The starting design was a 65-residue minibinder that laid two helices across the β-sheet of its target, a stress responsive A/B barrel domain protein. The loop between the helices paired with one target strand through backbone hydrogen bonds, and a short strand near the binder's end paired with another. All structures and outcomes here came from computation, and none from experiment.

Target sequence: MFTHIVLFKVKESTKENLEFLKKTLLSMEGNIKELKELEVGIDVIRSDRSYDVAIITRFDTKEDYLAYDVDEFHVERVKKVIGPYIEVSKTIDF

Starting binder: MTVEEALERFLKAAEEFFRQAKENGGEVSRELLAKLAERLDEVMEAAARGENGEGISTRENPDMF

Predicted structure:
């Protein structure tokens, strides 16, 4: 099993933007066959220094994660859509 | 602290965070997110010190989601 967790800080952490990011990330559920588990958490109480969003994704193998990474739905409907909102991110894979 | 110890602390924080997310429609307390972030920093710091971290990869500011 391969686990990919990302924490995001958004440029503008309004409730509207955080709900949009959550909805957009959750839209992957059922639309990417390699994606076996998905959960998204947001903190709608603003902070200047904290991260705003965390996502966990799980895959059977690293190869399945690599396929997810370039998957058309992931790239076109999620990465390109939310990318402009992200200020910084940190990732842990294992 | 070893990378393995830091990872264990991180995974516990992640379990708490994502359980709350699941229970609350994705809304999680600021305290749990801050704790998760702190535990991730602990993993990254331990890895930077050259302590054992087989099978773990961390990255800052990737263009990945």
């Amino acid at each position: 099993m391969f686990t990919h967790i990302v924490l995001f800080k958004v440029k503008e952490s309004t409730k509207e933007n955080l709900e949009f990011l959550k909805k957009t990330l959750l839209s992957m559920e059922g639309n990417i066959k390699e994606l076996k588990e998905l959960e998204v958490g947001i903190d709608v109480i603003r902070s200047d220094r904290s991260y705003d969003v965390a996502i966990i994704t799980r895959f059977d193998t690293k190869e399945d994660y690599l396929a997810y990474d370039v998957d058309e739905f992931h790239v076109e409907r999620v990465k390109k859509v939310i990318g402009p909102y992200i200020e910084v991110s940190k990732t842990i894979d294992f | 602290m070893t990378v393995e110890e830091a990872l264990e602390r991180f995974l516990k924080a992640a379990e708490e965070f994502f359980r709350q997310a699941k229970e609350n429609g994705g809304e999680v307390s600021r305290e749990l997110l801050a704790k998760l972030a702190e535990r991730l920093d602990e993993v990254m710091e331990a890895a930077a010190r050259g302590e054992n971290g087989e099978g773990i990869s961390t990255r800052e500011n990737p263009d990945m989601f």

The first mutant had valine in place of Phe17, a first-helix residue resting on target Gly41 and Ala54, and histidine in place of Phe65. That terminal residue nestled among the target's Phe8, Lys79, Ile82, Gly83 and Ile86. The pair ranked far below the starting design, and the model found no reliable pose. Valine is shorter and histidine more polar than phenylalanine, so either could have weakened a hydrophobic anchor.

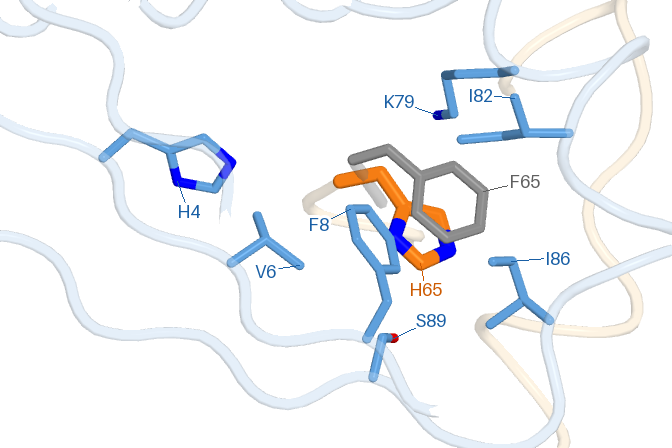
Histidine (orange) in place of binder Phe65 (gray), with target residues in blue, including Phe8, Lys79, Ile82 and Ile86. Each close-up shows one of several predicted models, with close polar atoms joined by dashes; the description keeps to bonds found in a majority of the models.

Next came phenylalanine in place of Asp41, which formed a salt bridge from the second helix to target Lys90, and serine in place of Gly55, a loop residue grazing target Asp93 and Phe94. This was predicted to be very damaging, and the docking became uncertain. Phenylalanine cannot keep the salt bridge, though the loop may also have needed glycine's backbone freedom.

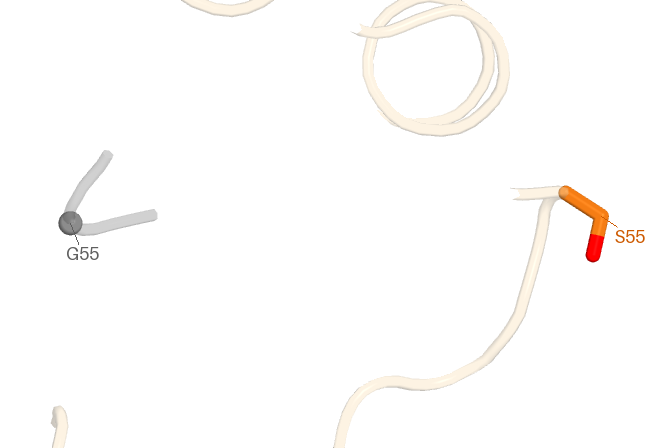
Serine in place of Gly55, overlaid on the earlier pose, with no target residue near enough to draw.

In the second helix, tyrosine went in place of Leu33, which lay against target Tyr51 and Asp52, and histidine in place of Leu40, which met target Lys90 and Ile92. The mutant scored far below the incumbent, the best design so far, and had no trustworthy placement. Rigid rings with polar groups may fit poorly where leucines pack against the sheet.

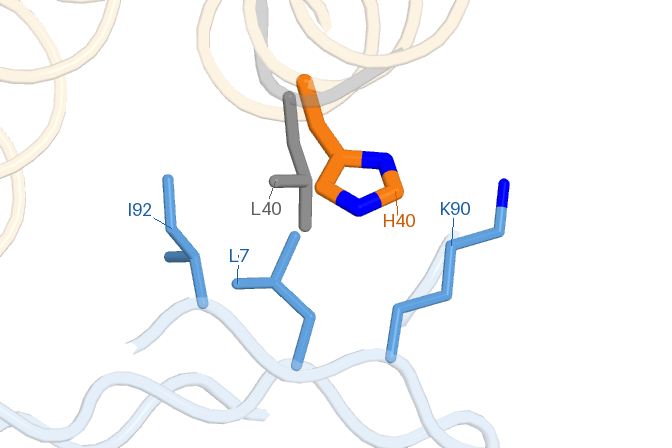
Histidine in place of Leu40, overlaid on the earlier pose beside target Leu7, Lys90 and Ile92.

Asparagine in place of Asp41, the partner of target Lys90, was combined with aspartate in place of Ser57, whose backbone paired with target Asp93. By the model, this mutant was much less likely to bind, and its position was unresolved. It removed a complementary charge and put one acid beside another, either of which could explain the drop.

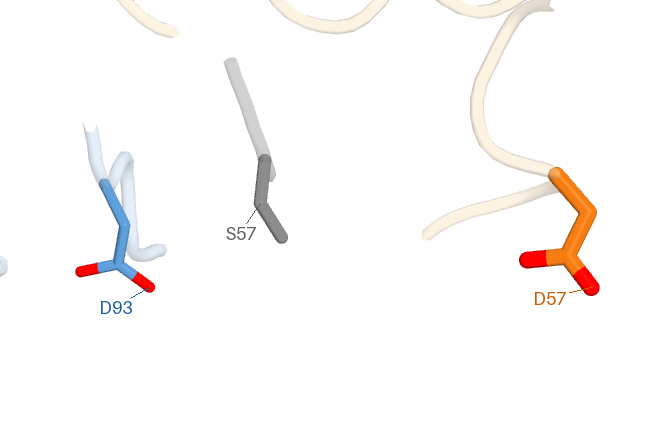
Aspartate in place of Ser57, overlaid on the earlier pose next to target Asp93.

Histidine was then tried in place of Arg30, a second-helix residue that leaned on target Asp43. The replacement was predicted to be advantageous, and this mutant became the incumbent. His30 kept the packing and added a hydrogen bond to Asp43, suggesting that a compact donor suited the spot better than a long, flexible one. Binder Leu33 also reached that aspartate, and Asn61 gained a hydrogen bond to the backbone of target Ser89, while Phe65 lost touch with target Gly83.

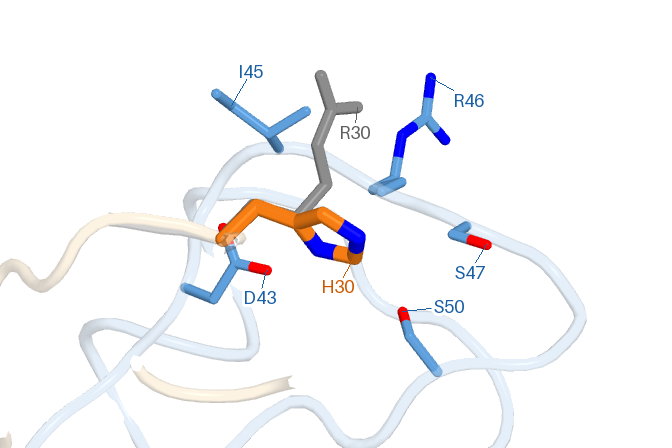
Histidine in place of Arg30, with target Asp43, Ile45, Arg46, Ser47 and Ser50.

With His30 carried forward, lysine went in place of Glu27, a loop residue near the like-charged target Glu19, and alanine in place of Glu60, which lay against target Lys90. The mutant ranked far lower and yielded no dependable complex. Reversing a repulsive charge looks attractive, but target Lys15 was also nearby, and alanine stripped an acid from beside Lys90.

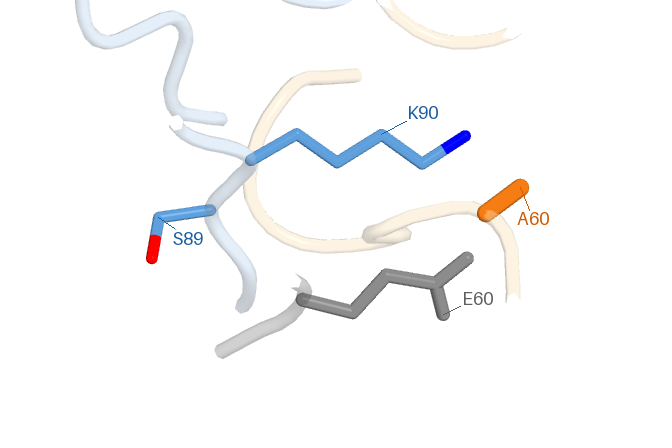
Alanine in place of Glu60, overlaid on the earlier pose with target Ser89 and Lys90.

Another mutant changed both acids beside target Lys90, with leucine in place of the salt-bridging Asp41 and asparagine in place of Glu60. It scored far below the incumbent, without a settled pose. Every mutant lacking either acid had fared badly, which suggested that the lysine needs negative charge nearby, although neither acid was changed alone.

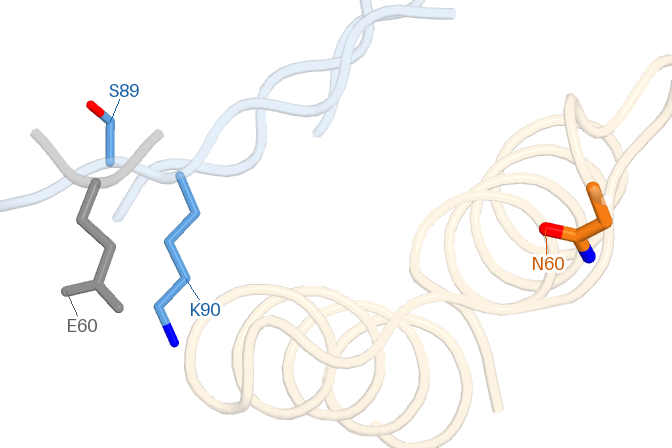
Asparagine in place of Glu60, overlaid on the earlier pose near target Ser89 and Lys90.

Isoleucine in place of the binder's Leu7, which touched target Phe94 from the first helix, came with histidine in place of Leu36, which touched the target's own Leu7 from the second. The predicted damage was large, and the model could not place the binder reliably. Burying a polar ring may have been costly, as may putting a β-branched residue in a helix.

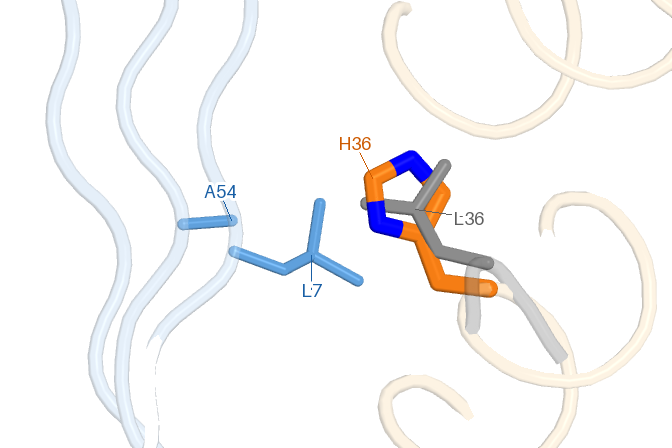
Histidine in place of Leu36, overlaid on the earlier pose with target Leu7 and Ala54.

Methionine in place of Leu36, again facing target Leu7, was paired with tyrosine in place of Met64, a tail residue resting on target Asp69. This mutant ranked about level with the incumbent and was not kept. Met36 preserved the contact, as a flexible hydrophobic residue might, while Tyr64 only brushed the target around His4 and Tyr65. Binder Phe18 picked up target Ile5, and Leu33 let go of target Asp43.

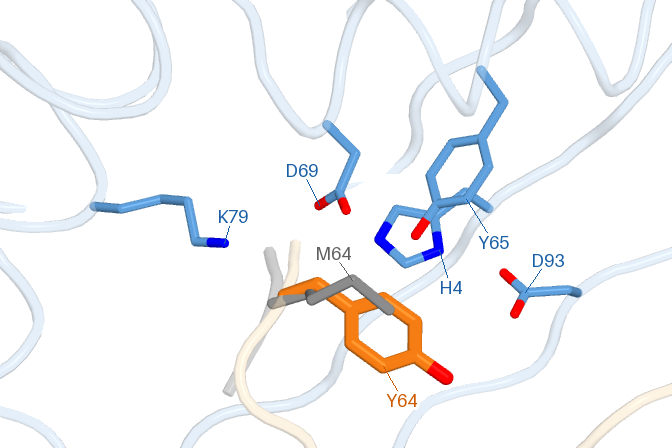
Tyrosine in place of Met64, with target His4, Tyr65, Asp69, Lys79 and Asp93.

Alanine in place of Met64 removed most of the side chain that met target Asp69. It was predicted to be tolerated, with no gain. Ala64 made only glancing contacts, and binder Glu27 settled against target Val44. The methionine apparently contributed little.

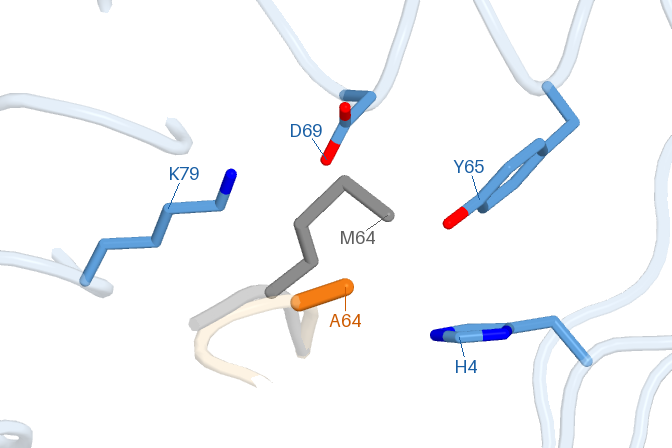
Alanine in place of Met64, near target His4, Tyr65, Asp69 and Lys79.

Tyrosine in place of Met64, the neighbor of target Asp69, was also tried alone. The ranking hardly moved. The ring skimmed target His4, Val6, Tyr65 and Thr91, seemingly finding no pocket to reward its size.

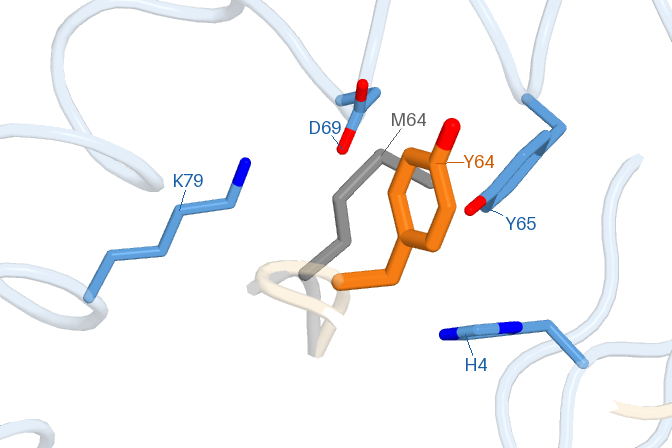
Tyrosine alone in place of Met64, with target His4, Tyr65, Asp69 and Lys79.

The next mutant had threonine in place of Ala21, a first-helix residue just reaching target Glu39, Val40 and Gly41, and arginine in place of Glu27, near target Glu19. It ranked far worse, with no convincing pose. Threonine may have crowded a close approach to the sheet, or positive charge at position 27 may have been unwelcome, as the earlier lysine mutant also allowed.

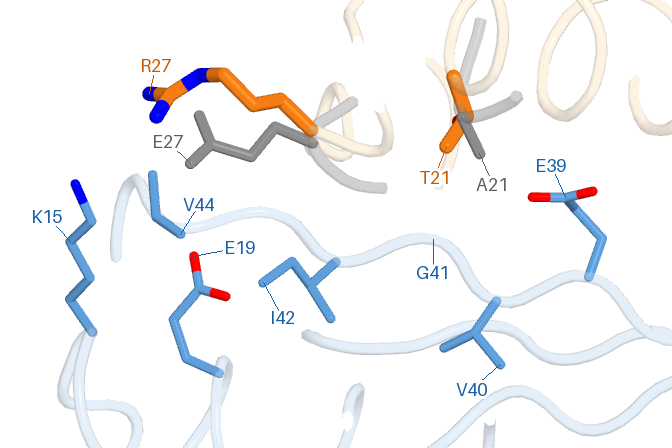
Arginine in place of Glu27 and threonine in place of Ala21, overlaid on the earlier pose with target Lys15, Glu19 and Glu39 through Ile42.

Leucine in place of Glu27 simply removed the charge near target Glu19. It scored level with the incumbent, which stayed. Leu27 packed against target Ile42 and Val44, so the acid appeared dispensable, but exchanging its repulsion for hydrophobic contact brought no net benefit.

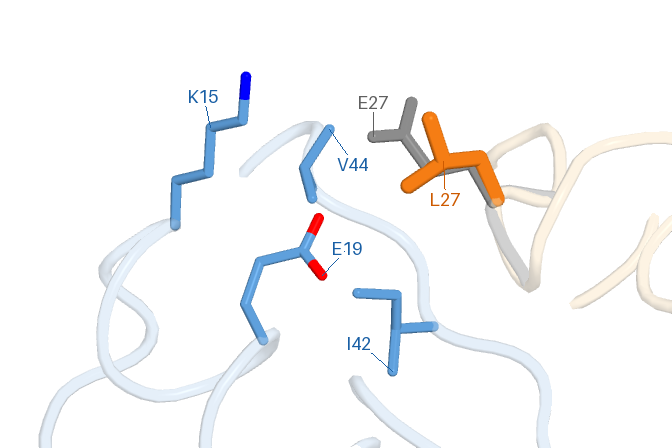
Leucine in place of Glu27, among target Lys15, Glu19, Ile42 and Val44.

Methionine then went in place of Phe18, which spread from the first helix over target Glu39, Ala54, Ile55 and Ile56. The mutant was less likely to bind, by the model. Met18 held Glu39 and Ile56 but lost Ala54 and Ile55. New contacts from binder Phe17 to target Ile56 and from Ala21 to target Glu39 did not compensate, probably because this patch needs the breadth of a ring.

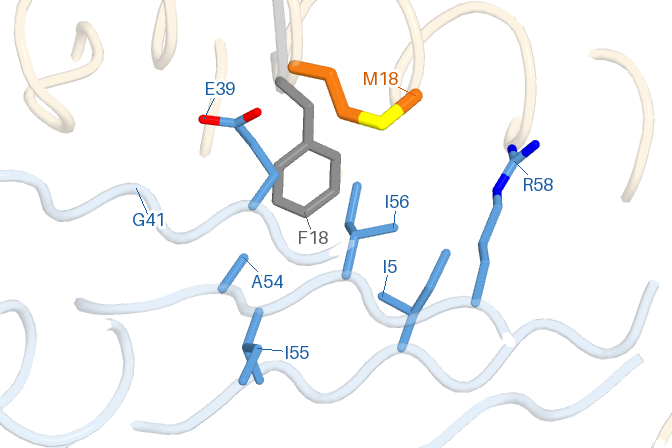
Methionine in place of Phe18, with target Ile5, Glu39, Ala54, Ile55 and Ile56.

Phenylalanine in place of binder Leu7, on target Phe94, was combined with methionine in place of Leu33, on target Asp43, Tyr51 and Asp52. The mutant ranked higher and became the incumbent. Both residues kept the old contacts, with Phe7 extending to target Ile92 and Met33 to target Val53. Binder Phe18 gained target Ile5, while Val43 left target Ile92 and Phe65 lost a backbone hydrogen bond to target Tyr68. Fuller coverage of the sheet was the likely benefit, though neither replacement could be credited separately.

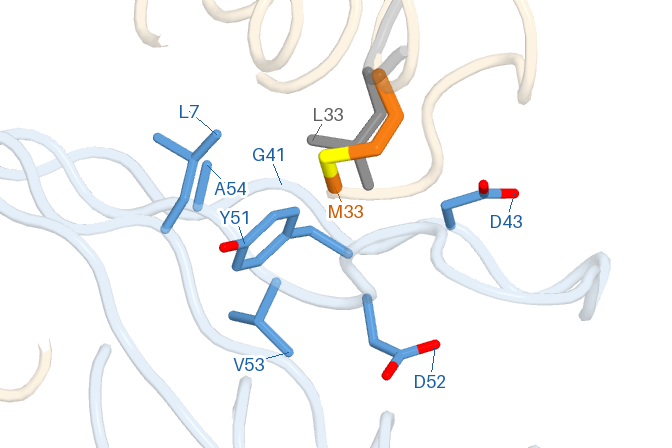
Methionine in place of Leu33, with target Asp43, Tyr51, Asp52 and Val53.

On this background of Phe7, His30 and Met33, alanine was retried in place of Met64, which now touched target Lys79. The model again judged it tolerated, and the incumbent stood. Ala64 scarcely met the target, while binder Phe65 recovered its hydrogen bond to target Tyr68. Position 64 still seemed peripheral.

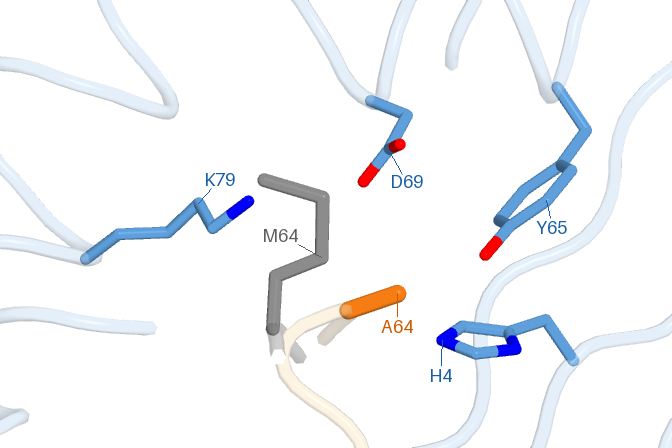
Alanine in place of Met64 on the updated background, with target His4, Tyr65, Asp69 and Lys79.

Tyrosine went in place of Gly26, whose backbone hydrogen-bonded to that of target Ile42. This single replacement was predicted to be severely damaging, leaving no credible pose. The loop probably needed a conformation, or a closeness to the target strand, that glycine permits and a bulky side chain does not.

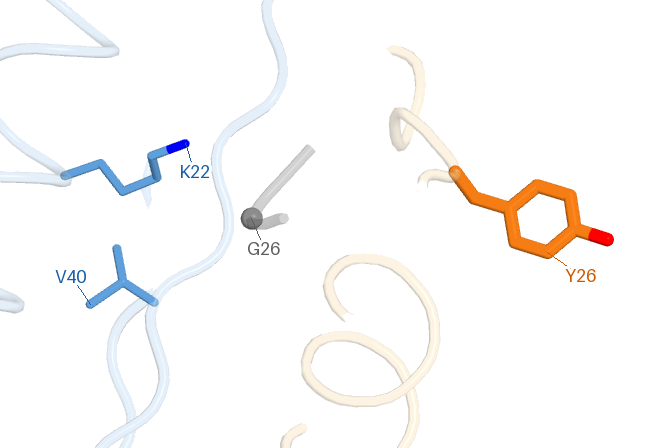
Tyrosine in place of Gly26, overlaid on the earlier pose near target Lys22 and Val40.

Arginine in place of binder Lys22, which lay against target Glu39, came with lysine in place of Leu32, which had no consistent target contact. The pair ranked much like the incumbent and was not adopted. Arg22 formed a salt bridge with Glu39, Lys32 stayed clear of the target, and binder Phe18 exchanged target Ile5 for Val40. The bridge may have been too exposed to water to add much.

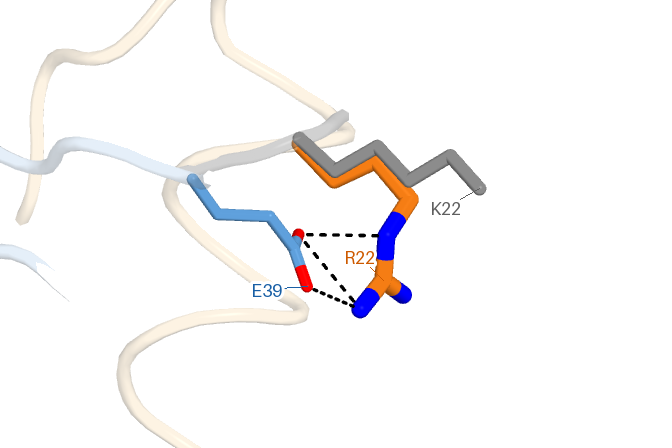
Arginine in place of binder Lys22, beside target Glu39.

Tryptophan in place of Met33, on target Asp43 and Tyr51 through Val53, was joined by methionine in place of Phe65, then among target Val6, Phe8, Ile82 and Ile86. The mutant scored far below the incumbent and could not be docked with any certainty. Like tyrosine before it, tryptophan may have been too large at position 33, or the terminal pocket may have needed its phenyl ring.

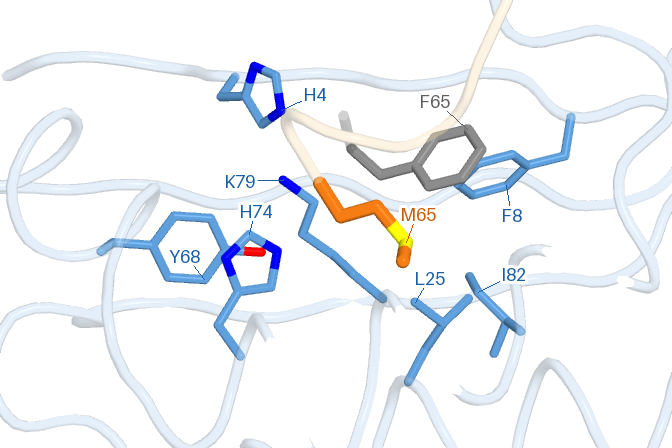
Methionine in place of Phe65, with target residues including Phe8, Tyr68, His74, Lys79 and Ile82.

The best design overall therefore carried phenylalanine in place of Leu7, histidine in place of Arg30 and methionine in place of Leu33. It ranked far above the start, and its interface was predicted with confidence.

Final binder: MTVEEAFERFLKAAEEFFRQAKENGGEVSHELMAKLAERLDEVMEAAARGENGEGISTRENPDMF

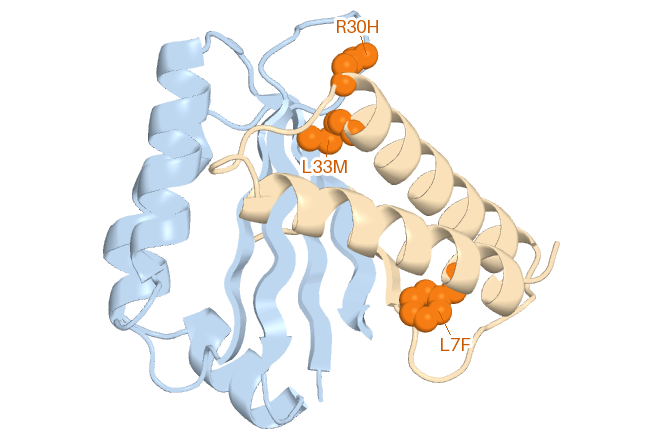
The final complex, with the target pale blue, the binder pale orange and the changed side chains as orange spheres.

For this target, the predictions favored broad hydrophobic coverage of the sheet. In the first helix that meant phenylalanines at binder positions 7 and 10 by target Ile92, and at 17 and 18 by target Ala54, with the clearest evidence for Phe18. In the second they favored methionine at 33, leucine or methionine at 36, and leucine at 40. Phe65 filled the pocket by target Phe8 and Ile82.

Among polar contacts, the model preferred histidine at 30 for target Asp43, acids at 41 and 60 beside target Lys90, and backbone pairing through Gly26, Val28 and the strand from Ser57 to Asn61. Position 64 was permissive, and 27 accepted leucine. The clearest changes to avoid were bulk at Gly26 and methionine for Phe18. Rings at 33, 36 or 40, positive charge at 27, and loss of the acids, Phe17 or Phe65 also looked unfavorable, but were seen only in double mutants, where the blame remained uncertain.